# Two helices against a DinB-like domain: the interface, residue by residue

The target is a DinB-like domain-containing protein from Bacillales.

Target sequence: MKSEKIDFYFHKLQQQREAFYHKLSINEIGAWVKPKPDKWSVGETLYHLVLMVRMFRRFSGLYIPVMTPVAHLRKNKAYQTEIHDIYKEYNQKKRKPMKAPFVIDPPAELENKRSIEEIKKMLEEETNQLISLTSHVDERIAGQIYYPDPIAHYPNLIQCIHLLAIHENHHYKLVEEYFDMGI

Starting design, a 63-residue minibinder: SKKEEIEEIKEELFKAAEKILDKFMKMMQNEEPDEDDEEDLKEDVQEAIKISKKLVKAIKEKD

Here is the predicted structure of the unmutated complex.
Amino acid sequence: MKSEKIDFYFHKLQQQREAFYHKLSINEIGAWVKPKPDKWSVGETLYHLVLMVRMFRRFSGLYIPVMTPVAHLRKNKAYQTEIHDIYKEYNQKKRKPMKAPFVIDPPAELENKRSIEEIKKMLEEETNQLISLTSHVDERIAGQIYYPDPIAHYPNLIQCIHLLAIHENHHYKLVEEYFDMGI
Amino acid sequence: SKKEEIEEIKEELFKAAEKILDKFMKMMQNEEPDEDDEEDLKEDVQEAIKISKKLVKAIKEKD
């Protein structure tokens, strides 16, 4: 990994997953149990994360070549490597959650199509492909590849990886809250 | 002016990036995107790469 900041955020993301899987195990949470009729199960939540990582990976595969020439010209300019938690921002303003443009709902009857172990493996595989895609991008170049997302305030590639960790942790906290999970 | 030309190319690149994102999102929401949709997206990507290089050239000519 050429970017230490991208590497740091991937480790953070993977550590959050491992902690969440551990909490599921010790609380004996059934993968397909819905905590409420209108809320996702653990399996549905994890599949949503698969779709989000896949969507970002596929878009980035197209988008990085588009913006790399301009990023090289700007490689000596300052850039941010952190992004604020946009979910805290929405909660503090007491707005109803709205579908983000990039949110993909899990399919109906998912438990009949996939096991929880398959979904965990899919999430790992999509993440590894995204790691491979970004592994050769110099950090100064990654910091100058700006994505056209006004909701996240036009983040660069490094900030996007941080946002992936924030987004996944947001869903883990919702599951922990709805299932009243302890340590 | 050269400064105005550069700003126009920046806006052109931003619009091209938004177009790619919009088409990508629509394709991701389709269960069965066809070959024409994928090729159209690839063409937009290639055009955006050309605009990106055009911007670099214009900035270097200013220097």

Every structure and every effect described here was computed by a structure prediction model, and none has been tested by experiment.

## Both helices, around L62, Y63 and M67 of the target

The first design combined two replacements in the binder, A17Y on helix 1 and V45L on helix 2. Compared with the starting design, which served as the first reference, the modelled interface deteriorated sharply. In the reference, A17 touched the target's Y63 and P148, while V45 lay against its L62. With both replacements in place, the model no longer settled on a position for the binder, so there were no new contacts to compare. Both new side chains are larger than the old ones, and crowding may be the cause, but the pair was never separated. The starting design remained the reference.

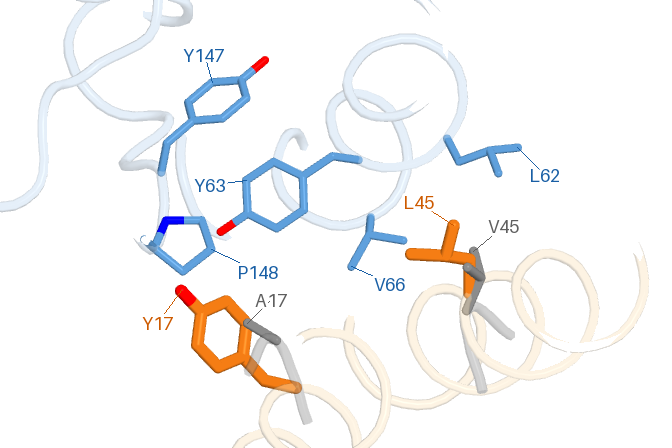
A17Y and V45L, with the old side chains in gray, the new ones in orange and target residues L62, Y63, V66, Y147 and P148 in blue. These views use one predicted model apiece and draw its polar contacts as dashes; the text follows the consensus of the predictions, so the two can differ.

L13M and M25L, both on helix 1, came next. By the model, this design was far less likely to bind than the reference. L13 had rested on the target's M67, and M25 on its M55 and F102. Once again the prediction gave no dependable placement of the binder. All four side chains involved are nonpolar, so a loss of greasy character does not explain the result, and neither replacement can be singled out. The reference did not change.

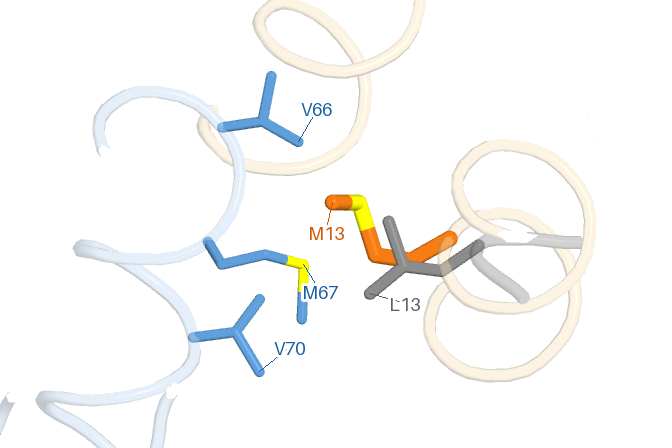
L13M, near target residues V66, M67 and V70.

## Helix 1 over M55, R58 and F59

The next design carried a single replacement, F24L. The modelled interface improved clearly, and F24L became part of the reference. F24 had packed against the target's M55, R58, F59 and L62; L24 kept the first three and gave up L62. Other contacts shifted too. The binder's F14 gained Y146 and P148, while L21 lost P148, A48 lost V66 and I49 lost P65. K10 also came close to the target's R74, placing two positive charges near each other. Leucine is smaller than phenylalanine but still nonpolar, so it may simply fit this patch better, though the mixed gains and losses do not prove it.

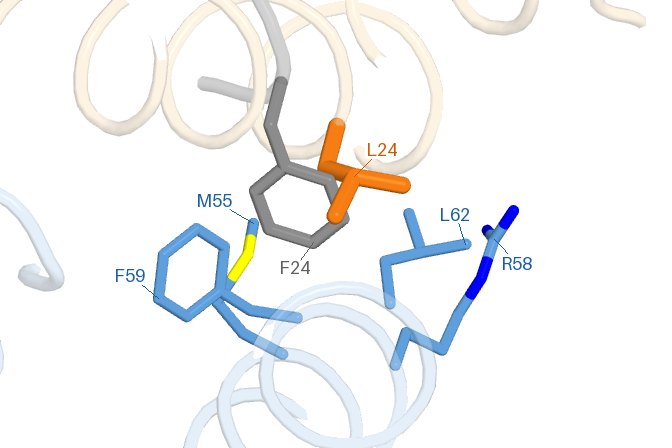
F24L, near target residues M55, R58, F59 and L62.

M25K on helix 1 was then joined with I59L on helix 2. This design fared much worse in the model than the reference. M25 had sat against the target's M55 and P101. K25 still touched M55, added I104, and its side chain formed a hydrogen bond to the backbone of P101. L59 stayed on L73, just as I59 had. On contacts alone the design looks sound, so they do not account for the drop. A likely contributor is the charge that lysine brings to a mostly nonpolar patch, but I59L was present as well. The reference was kept.

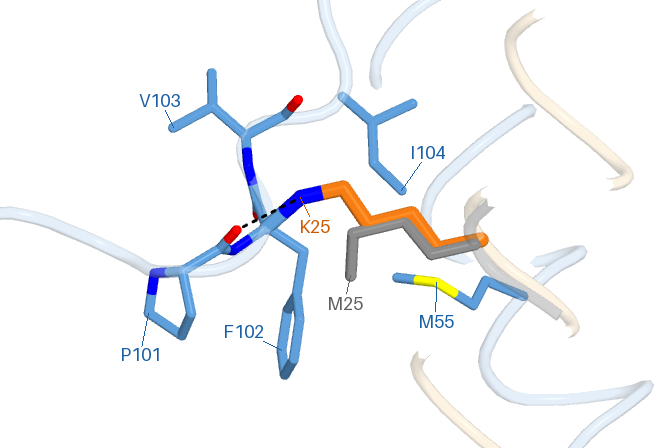
M25K, near target residues M55, P101, F102, V103 and I104.

## The first half of helix 1, facing R74, M67 and P148

K10D and A17G were introduced together on helix 1. The model rated the design more likely to bind than the reference, by a clear margin, and both replacements were carried forward. K10 had been near the target's R74 with the same charge; D10 formed a salt bridge with it. At position 17, the alanine had packed on Y63 and P148, whereas the glycine, which has no side chain to speak of, made only slight contact with F59, Y63 and P148. Exchanging a repulsion for an attraction is the more obvious benefit, yet the two changes were not tested apart, so the credit stays shared.

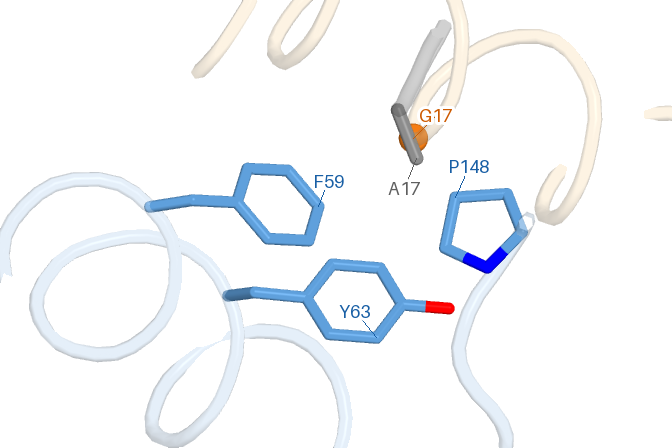
A17G, near target residues F59, Y63 and P148.

L13Y was the following replacement. It made the modelled interface worse, and the reference stayed put. Both L13 and Y13 packed on the target's M67, so the contacts do not show what was lost. Tyrosine is bulkier than leucine and carries a polar hydroxyl, which may suit this nonpolar spot less well.

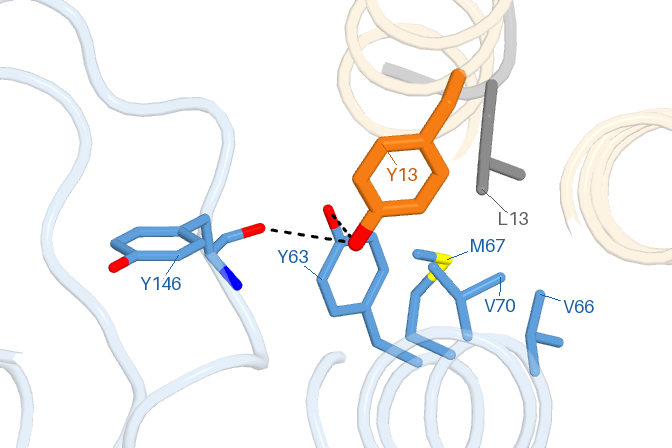
L13Y, near target residues Y63, V66, M67, V70 and Y146.

In the next design, E18A removed a charged side chain from helix 1. The model saw essentially no difference, and the reference was retained. E18 had packed on the target's P148, and A18 did the same. Proline offers no charge for glutamate to pair with, which may be why losing the acid cost nothing.

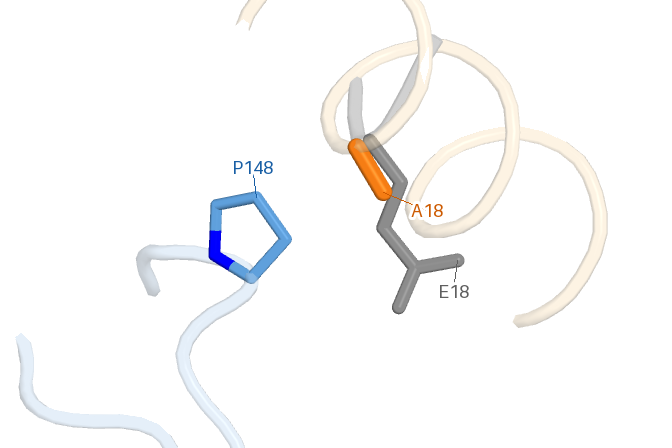
E18A, near target residue P148.

## Positions 18 and 25 of helix 1

E18L and M25I were tried as a pair. Their predicted effect was negligible, and the reference was unchanged. L18 only grazed the target's P148, where E18 had packed. M25 had lain against M55 and A100; I25 moved to F102, and the binder's L24 lost its contact with M55. Isoleucine is as nonpolar as methionine, which may have helped offset the lost contacts, but a gain from one replacement could also be hiding a loss from the other.

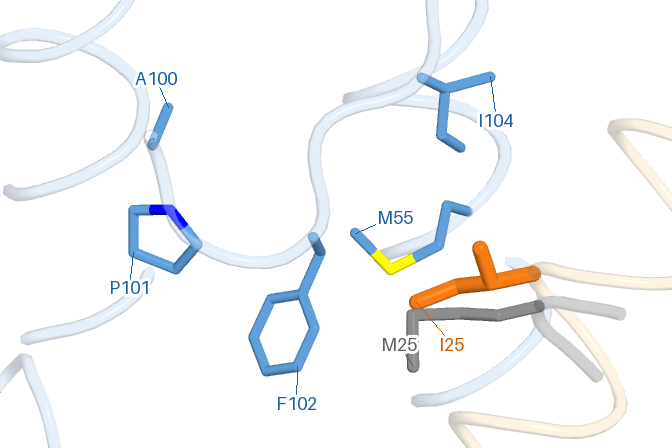
M25I, near target residues M55, A100, P101, F102 and I104.

## Helix 2 along V66 and V70

I49T replaced a nonpolar side chain on helix 2 with a smaller, more polar one. The modelled interface held level, and the reference stayed the same. I49 had brushed lightly against the target's V66, and T49 did likewise. With so little contact there to begin with, the polarity of threonine probably had little to disturb.

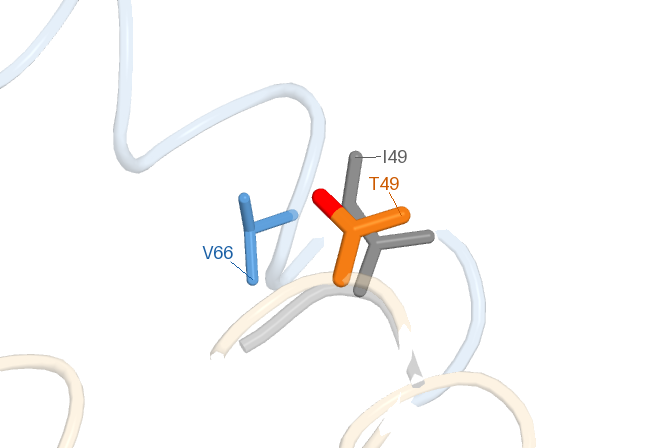
I49T, near target residue V66.

L55V, also on helix 2, shortened a side chain. The design became less likely to bind, by the model, and was not carried forward. L55 and V55 both packed on the target's V70, so the contact survived in name. Valine is smaller, and it may have covered V70 less fully.

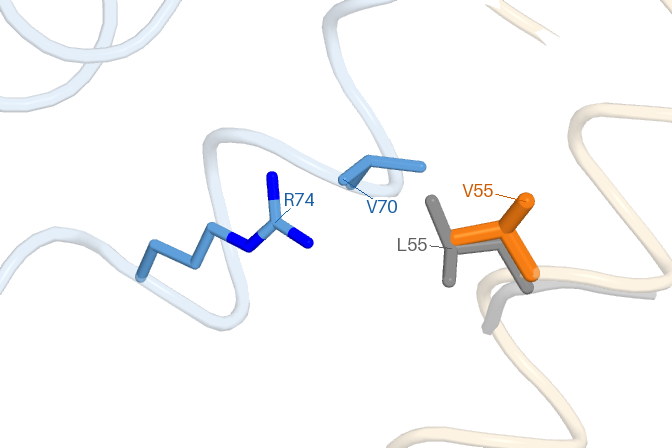
L55V, near target residues V70 and R74.

## The loop between the helices

N30E placed a negative charge in the binder's loop. The prediction barely moved, and the reference was kept. Neither N30 nor E30 had a lasting contact with the target, which fits the absence of an effect.

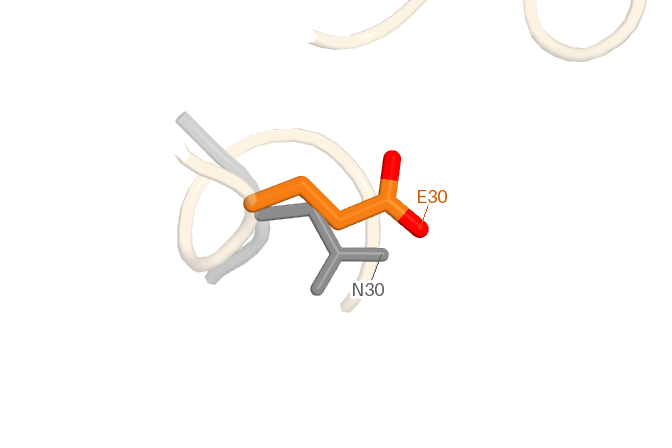
N30E, with no target residue close enough to be drawn.

## Helix 1 from M55 to Y154

L21Y put an aromatic ring with a hydroxyl on helix 1. The model rated it on a par with the reference, which therefore stood. L21 had packed on the target's M55 and F59. Y21 kept both, added P101, and its side chain hydrogen-bonded to the backbone of A100; the binder's M25 also gained I104. These extra contacts brought no predicted benefit, and nothing in the model's contacts says why.

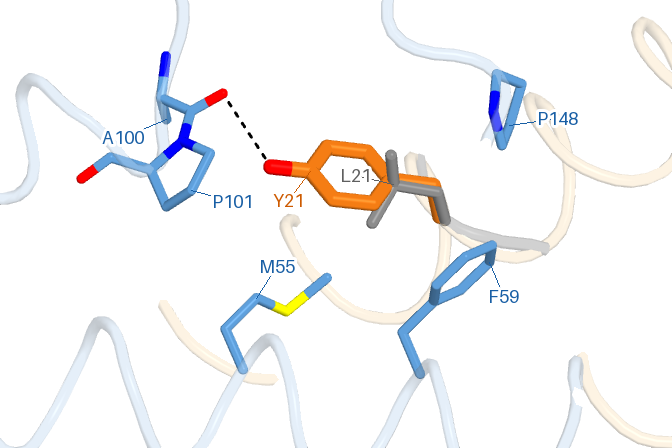
L21Y, near target residues M55, F59, A100, P101 and P148.

F14R exchanged an aromatic side chain for a long, positively charged one. The modelled interface neither improved nor deteriorated appreciably, and F14 stayed in the reference. F14 had packed on the target's Y147, P148 and Y154; R14 kept P148 and Y154. Arginine's length may have let it maintain much of that contact.

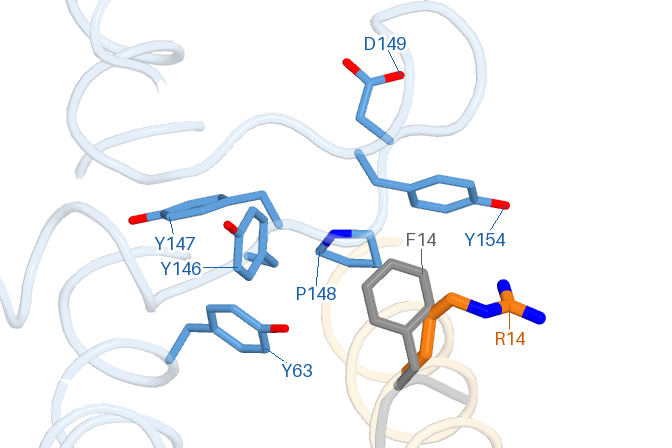
F14R, near target residues Y63, Y146, Y147, P148, D149 and Y154.

E7A removed a negative charge from helix 1. The design came out even with the reference, which was left alone. Neither E7 nor A7 had a steady contact with the target, so little change would be expected.

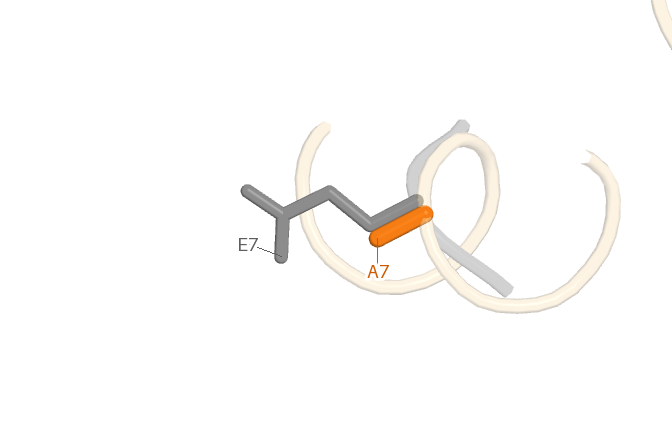
E7A, with no target residue close enough to be drawn.

F14D returned to position 14 with a short, negatively charged side chain. Again the model found no real difference, and the replacement was not kept. D14 only skimmed the target's Y63, P148 and Y154, a clear reduction from F14's packing. Elsewhere, the binder's E31 formed a salt bridge with the target's K113, which may have made up for some of that loss.

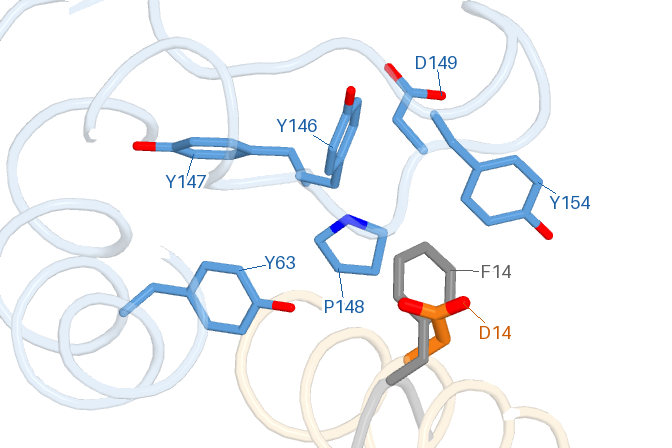
F14D, near target residues Y63, Y146, Y147, P148, D149 and Y154.

## The design that stood at the end

The best design was the starting sequence with F24L, K10D and A17G. By the model, it was far more likely to bind than the starting design.

Final design: SKKEEIEEIDEELFKAGEKILDKLMKMMQNEEPDEDDEEDLKEDVQEAIKISKKLVKAIKEKD

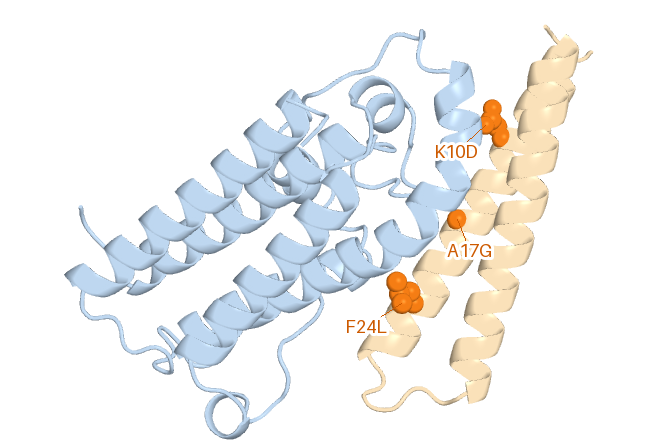
The whole final complex, with the target in pale blue, the binder in pale orange and the side chains that differ from the start as orange spheres.

## What this target wants from a binder

The predictions favor a nonpolar face on both helices. On helix 1, L13 meets the target's M67, L24 covers M55, R58 and F59, and M25 lies by M55 and A100. On helix 2, L41 and V45 meet L62, L55 packs on V70, and V56 and I59 reach L73. Leucine looks the best choice of those tried at 24 and 55, and tyrosine is best avoided at 13. At 25, a nonpolar side chain seems the safer choice, although every replacement there was tested alongside another.

Near R74, a negative charge is the sensible partner, as at D10, and a positive one is better avoided. Position 17 appears to call for a small residue: glycine was part of an improvement and tyrosine part of a collapse, but neither was tested alone.

Other positions look forgiving. Position 14 accepted either charge despite its aromatic neighbors, position 18 did not need its glutamate, and position 21 took tyrosine without gain. Positions 7, 30 and 49, with little or no contact, offered little leverage. Added contacts alone were a poor guide, since L21Y gained several and M25K gained a hydrogen bond, yet neither design was predicted to improve.